A methionine sits midway along a helix of the target, a DUF1292 domain-containing protein from Vallitalea, offering a flexible, nonpolar side chain in a largely acidic site.

The target's sequence is: METIVFTFEETGEDVEFAILSSLEYEEETYLLAVEKDELELDDMTAYVLKAISLDGEDVIYEIVDDDDELLPVSEKLMDLVEDIDIDM

The starting minibinder, 89 residues long, is: RRIKFEFELLGGGLIIKRYRDDDDEVDDKVALKLLKKAFKIFIELILALREEDEDEIERERVKSKDGIIFITFIKKGNNYKMKAIIEPN

Computed backbone of the complex, before any changes:
């Protein structure tokens, strides 16, 4: 299971996210991700994240909040989610 | 026999929530197909309505070969929400 670490700006808290699907679109990398601890829960919440390359080749992830970017990317990411058992 | 999803588009991004009863014997592959269809409908409704100023509530029953999706779509300002109840065949 592939994961990444995302840092929430509001709290500075590092949270591990499991990747449900990934997409390269127009040379950007996007992830559909859910908190790892939520994978076994009845209720889970997924987010769309974008990989941001920094000068010096570091990568950070940000939540995508631009509707024009978000709508087509989220549809494609949802289509890429593969066979998921009842505990998705 | 039902799985409920909520989709929200708001200033903090896109949120997808799943709610299920552990006792349900729903085929996950069928549920995923219906989820994808419901999400596509969510996106299409947003694109159709985002240029309008008025708030909107729409309720629909969508039949497919894999089951039925009961949707409630809500537009309030620039915020969008859909509740989808999925009944696989």

That methionine is Met78. The binder's first helix lies against it and its neighbors, while the binder's second strand pairs with the target strand carrying Met44 and Ala46. All structures and binding outcomes here are computed, not measured. Every change is made in the binder, and the starting design is the first running best.

What happens with Y19F in the second strand and D28I, F39L and R50Q in the first helix? The design ranks far lower. No reliable binding pose emerges, so contacts cannot show which change is responsible, although glutamine cannot keep Arg50's salt bridge to the target's Asp68.

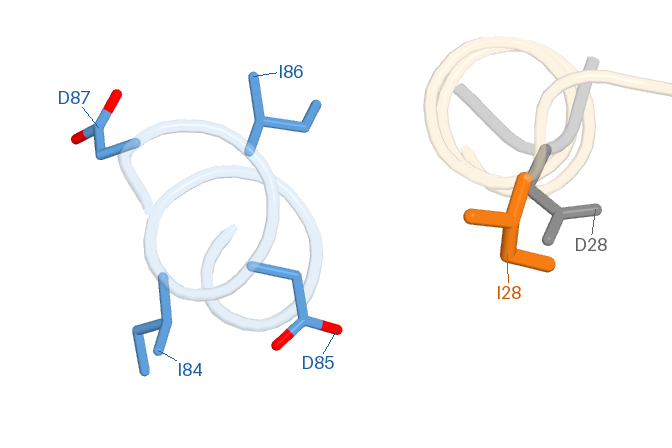
D28I is shown near the target's Ile84 and Ile86, with the old side chain gray, the new one orange and target residues blue. In every panel, a dashed line is a polar contact in that particular model; the description keeps to bonds found in a majority of the models.

How do I16L and R18A, both in the second strand, fare? The ranking hardly moves. These positions give up backbone hydrogen bonds to the target's Ala46 and Met44 and most of their packing, while the binder's Ile43 gains contact with the target's Glu75. The contacts do not explain why this costs so little.

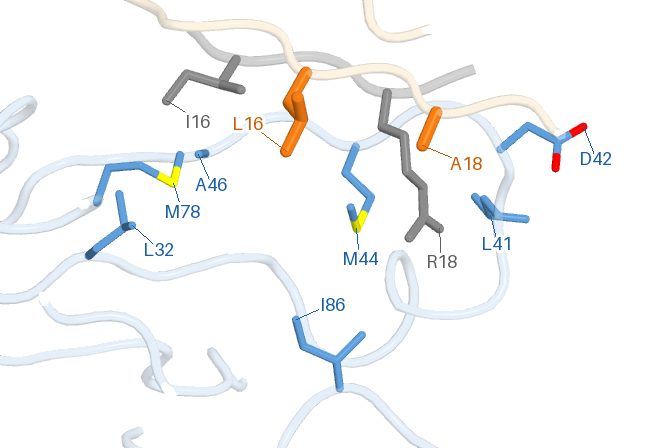
R18A and I16L appear with the target's Asp42, Met44, Ala46 and Met78.

What if G13L and Y19K in that strand join K36Y and R50Y in the helix? This design falls far below the running best, with no dependable pose. Lys36 had hydrogen-bonded to the target's backbone at Asp79 and Val81, and Arg50 had paired with its Asp68. Losing those positive charges may hurt, but neither change is tested alone.

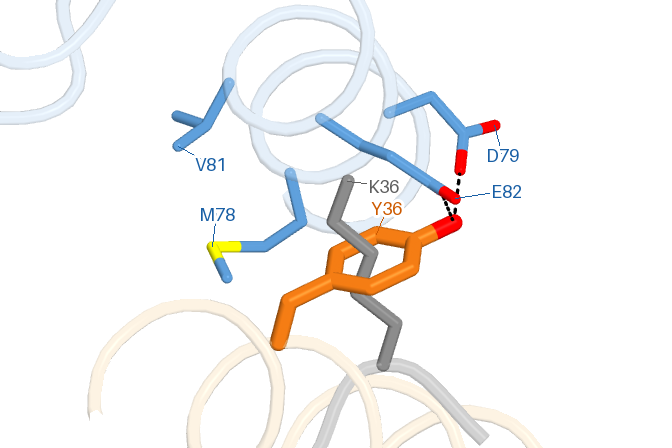
K36Y is drawn beside the target's Met78, Asp79 and Val81.

Where do I15V in the strand and F39I in the helix leave the design? It ranks lower. Phe39 spanned the target's Ser74, Glu75 and Met78, whereas isoleucine reaches only Met78. Valine merely grazes the target's Thr45, where Ile15 had rested, and the strand pairing slips by two residues. Either smaller side chain could contribute.

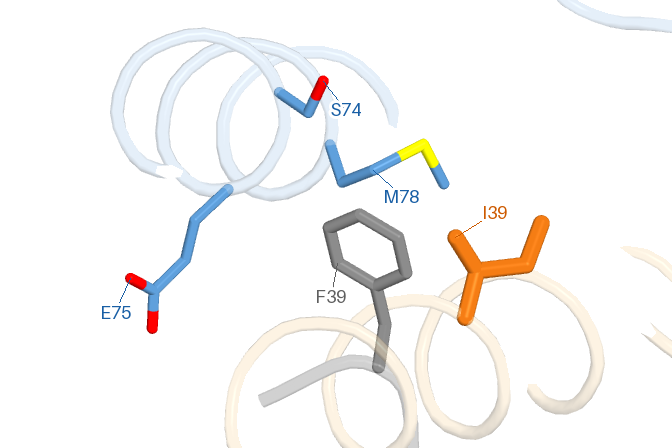
F39I is shown with the target's Ser74, Glu75 and Met78.

Do F5M in the first strand and Y19F in the second matter? Together they leave the rank about level. Position 5 has no lasting target contact either way, and position 19 trades packing against the target's Asp43 for a brush with Asp42. Backbone bonds to the target's Met44 and Ala46 disappear, while one to Asp42 forms.

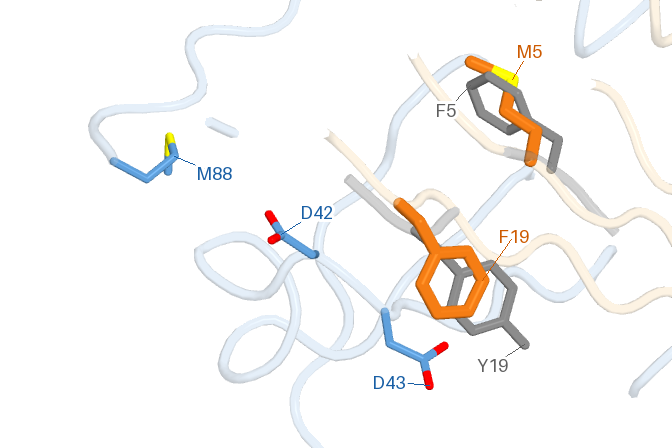
Y19F and F5M appear with the target's Asp42, Asp43 and Met88.

What about D28I and I43Q, both in the first helix? The pair ranks lower. Position 28 loses touch with the target's Ile86. Gln43 adds hydrogen bonds to the target's Ser74 and Leu71 backbone, but these may not repay the cost of burying a polar group where isoleucine met leucine.

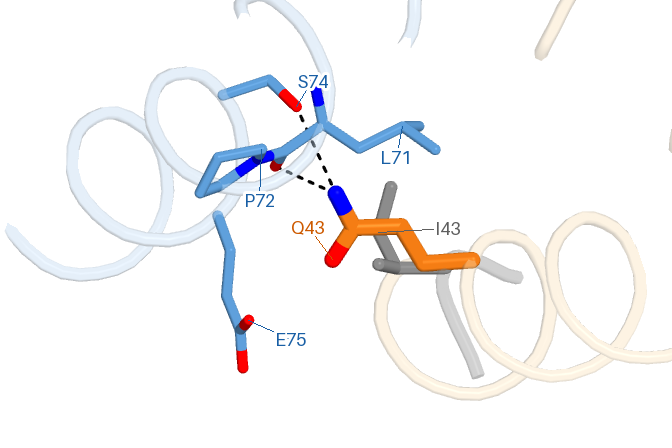
I43Q is drawn with the target's Leu71, Ser74 and Glu75.

Suppose F5N in the first strand, D22E and D24K in a loop, and K36I in the helix come together? The result ranks far lower and cannot be placed reliably on the target. Isoleucine cannot make Lys36's side-chain hydrogen bonds, and Asn5 might disturb the binder's own fold, but the cause is unresolved.

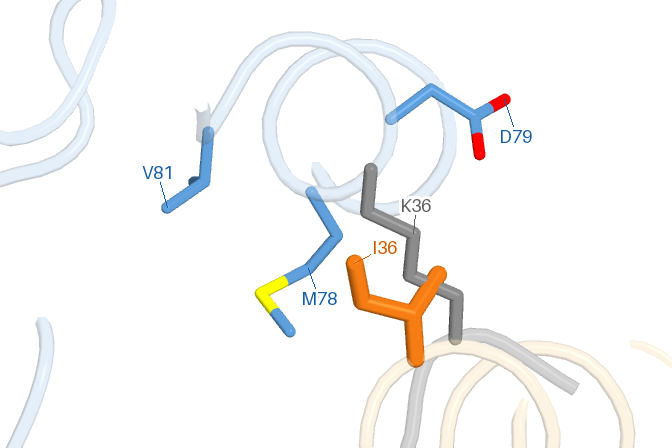
K36I is shown beside the target's Met78, Asp79 and Val81.

How does a design with G13A in the second strand, D28E in the helix, and Y80W and K81T in the fifth strand compare? It ranks higher, and all four changes enter the running best. Ala13 rests against the target's Tyr47, where glycine had only faint contacts nearby; the other three make no steady contact. The pose shifts so that the binder's Leu14 and Ile16 pair with the target's Ala46 and Met44. The added methyl group is a plausible contributor, though it is not isolated.

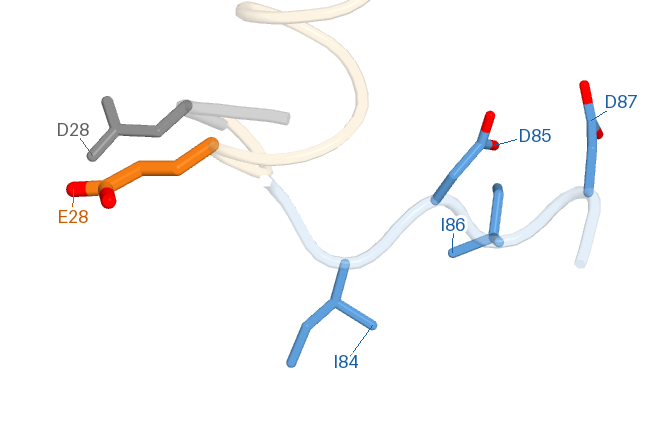
D28E appears near the target's Ile84, Asp85 and Ile86.

What does F39L do alone? It drops the design far down the ranking. Like isoleucine earlier, leucine keeps the target's Met78 but loses Ser74 and Glu75. A new salt bridge from the binder's Lys40 to the target's Asp79 does not compensate, suggesting that this helix surface suits a broad ring.

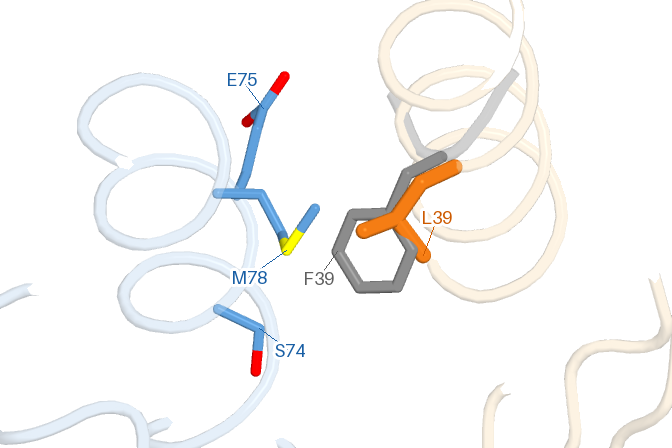
F39L is drawn against the target's Ser74, Glu75 and Met78.

And L14N in the strand, with E28D, F39R and K40L in the helix? This combination ranks far lower and yields no trustworthy pose. Leu14 had lain against the target's Ala46, Phe39 against Met78, and Lys40 against Glu75. Making the first two polar may spoil that packing, however attractive arginine looks for an acidic target.

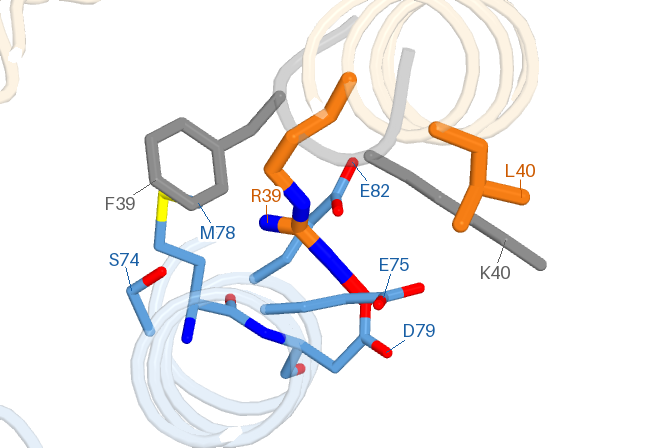
F39R and K40L appear with the target's Glu75, Met78 and Asp79.

What follows from shortening two helix side chains with I43G and I46V? The design lands far lower. Val46 still meets the target's Leu71, but Gly43 loses both Leu71 and Glu75. Glycine also tends to destabilize helices, making it the likelier cause.

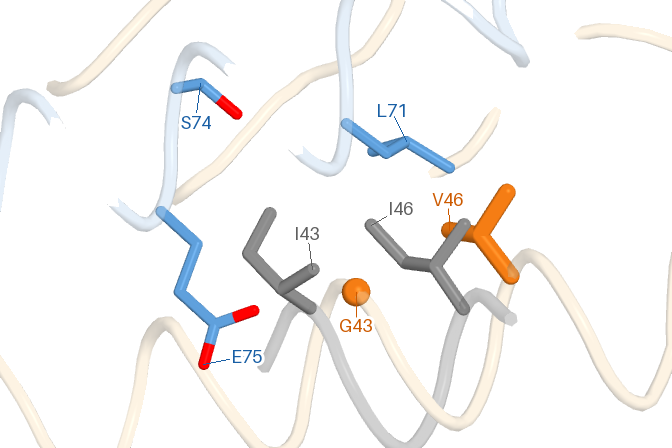
I43G and I46V are shown with the target's Leu71 and Glu75.

How about A13V and I16V in the strand, plus I46F and L47I in the helix? The rank is essentially unchanged, so none is kept. The pose shifts: position 13 moves from the target's Tyr47 to Ile63 and Asp65, and position 16 pairs with its Ala46 instead of Met44. Both helix positions retain the target's Leu71. Gains and losses seem to balance.

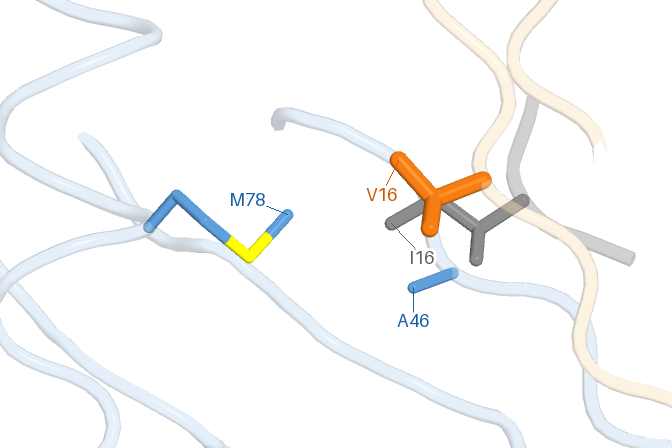
I16V is shown with the target's Ala46 and Met78, the old binder laid onto the new pose.

What is the effect of L35F in the first helix? The design ranks higher and becomes the running best. Leucine only skimmed the target's Met78, whereas phenylalanine packs against both Met78 and Ile86, apparently filling a nonpolar gap. The binder's Arg18 also gains contacts with the target's Met44, Asp85 and Ile86.

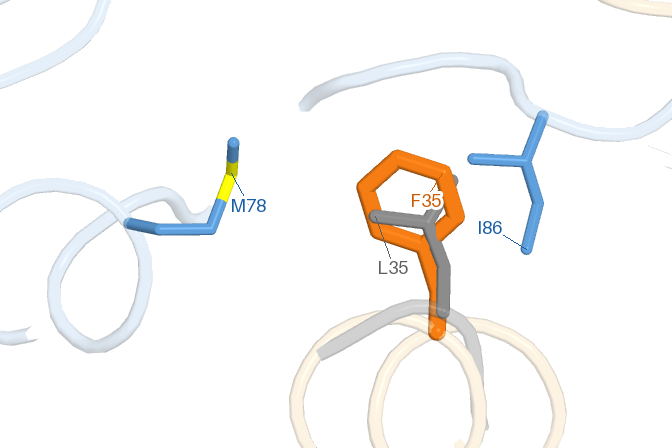
L35F appears with the target's Met78 and Ile86.

Two turns along the helix, how does I43W fare? It ranks far lower. Tryptophan adds the target's Leu70 and Ser74 to isoleucine's contacts, but the binder's Leu9, Phe39 and Ile46 lose the target's Leu70, Ser74 and Leu71, respectively. The bulky ring probably crowds out its neighbors.

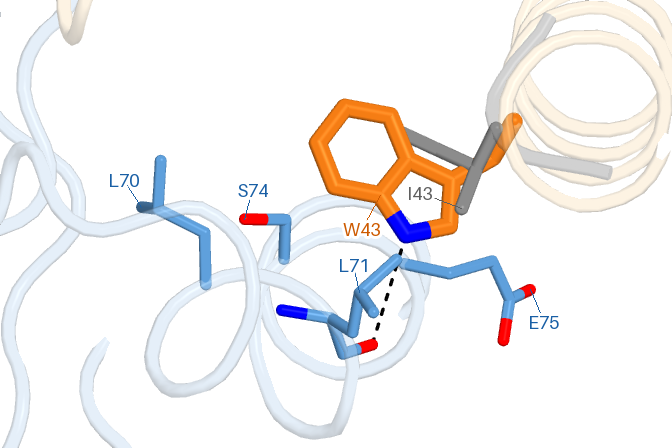
I43W is drawn among the target's Leu70, Leu71, Ser74 and Glu75.

And A31F, earlier in the same helix? A lower rank results. Alanine sat against the target's Ile86, but phenylalanine finds no stable partner, and the binder's Arg18 loses its hold on the target's Leu39, Leu41 and Met44. There may be room here only for something small.

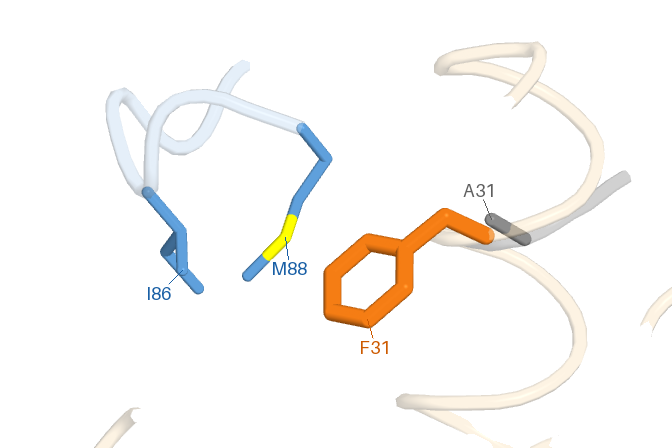
A31F is shown near the target's Ile86 and Met88.

What comes of G12E in the loop before the second strand, together with F39Y? The design ranks higher, and both changes are carried forward. Glu12 lies against the target's Tyr47, Ile63 and Asp65, which glycine scarcely reached. Tyr39 preserves the ring's packing and adds a hydrogen bond to the target's Ser74, while the binder's Phe35 exchanges the target's Met78 for Ile84. Either change, or both, could explain the gain.

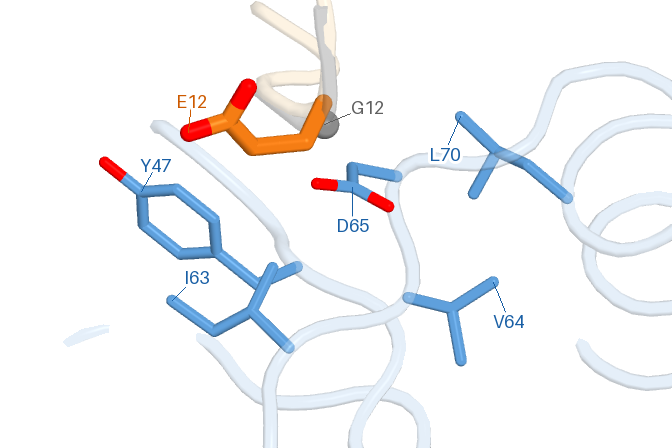
G12E appears with the target's Tyr47, Ile63 and Asp65.

What does adding a hydroxyl through F35Y do? This design ranks lower. Phe35 was nestled against the target's Ile84 and Ile86; tyrosine loses both and only brushes Met78. The binder's Arg18 also loses bonds to the target's backbone. A polar tip seems ill suited to this nonpolar patch.

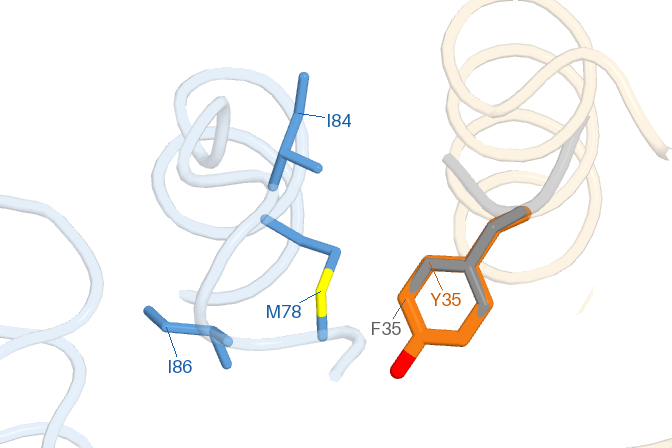
F35Y is drawn with the target's Met78, Ile84 and Ile86.

Where do A13V, I16L and K17I in the second strand, with R20Y in the following loop, place the design? It ranks far lower. The strand positions keep their partners, but Tyr20 lacks arginine's hydrogen bond to the target's Met88 backbone, and Arg18 loses bonds to the target's Glu38 and Leu39. Removing two positive charges near an acidic surface may also contribute.

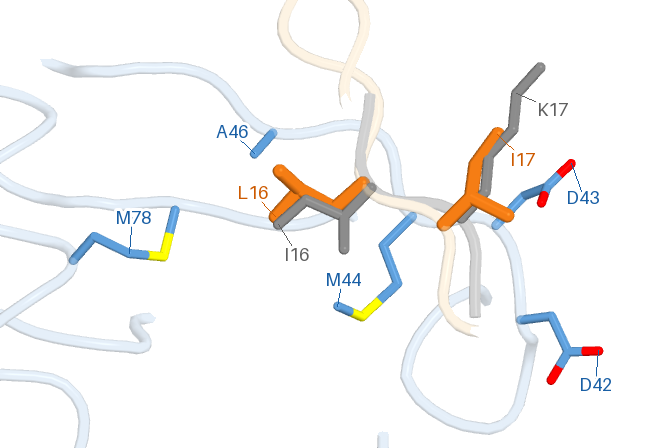
I16L and K17I appear with the target's Asp43, Met44 and Met78.

The best design overall carries G12E, G13A, D28E, L35F, F39Y, Y80W and K81T. It ranks far higher than the start, and its interface is predicted with confidence.

Its sequence is: RRIKFEFELLGEALIIKRYRDDDDEVDEKVALKLFKKAYKIFIELILALREEDEDEIERERVKSKDGIIFITFIKKGNNWTMKAIIEPN

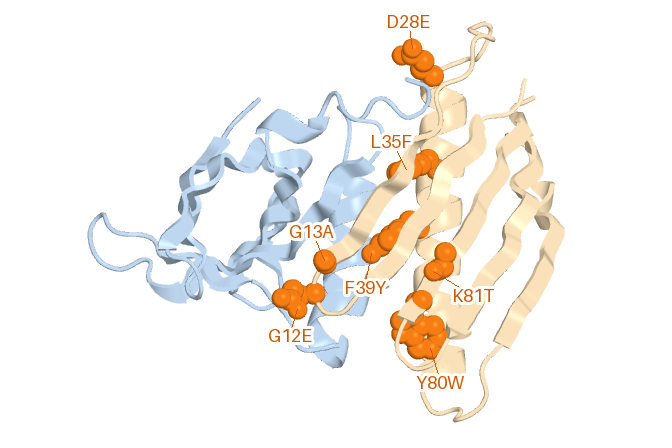
The final complex shows the target in pale blue and the binder in pale orange, with side chains that differ from the start as orange spheres.

The predictions favor a binder that pairs a strand with the target's strand and lays a closely fitted helix alongside. In the strand, Leu14, Ile16 and Arg18 make backbone bonds to the target's Ala46, Met44 and Asp42, although some substitutions and shifts in pairing are tolerated. Glutamate at 12 and alanine at 13 both reach the target's Tyr47, but neither is tested alone.

Along the binder's helix, the predictions favor a small residue at 31, phenylalanine at 35 for the target's Ile84 and Ile86, and an aromatic ring at 39 across its Ser74, Glu75 and Met78. Medium-sized nonpolar side chains at 43, 46 and 47 cover the target's Leu71. Arg20, Lys36 and Arg50 supply hydrogen bonds or a salt bridge and look worth keeping, though that evidence comes from combined changes. The predictions disfavor bulk at 31, a hydroxyl at 35, loss of the ring at 39, and a tiny, polar or oversized residue at 43.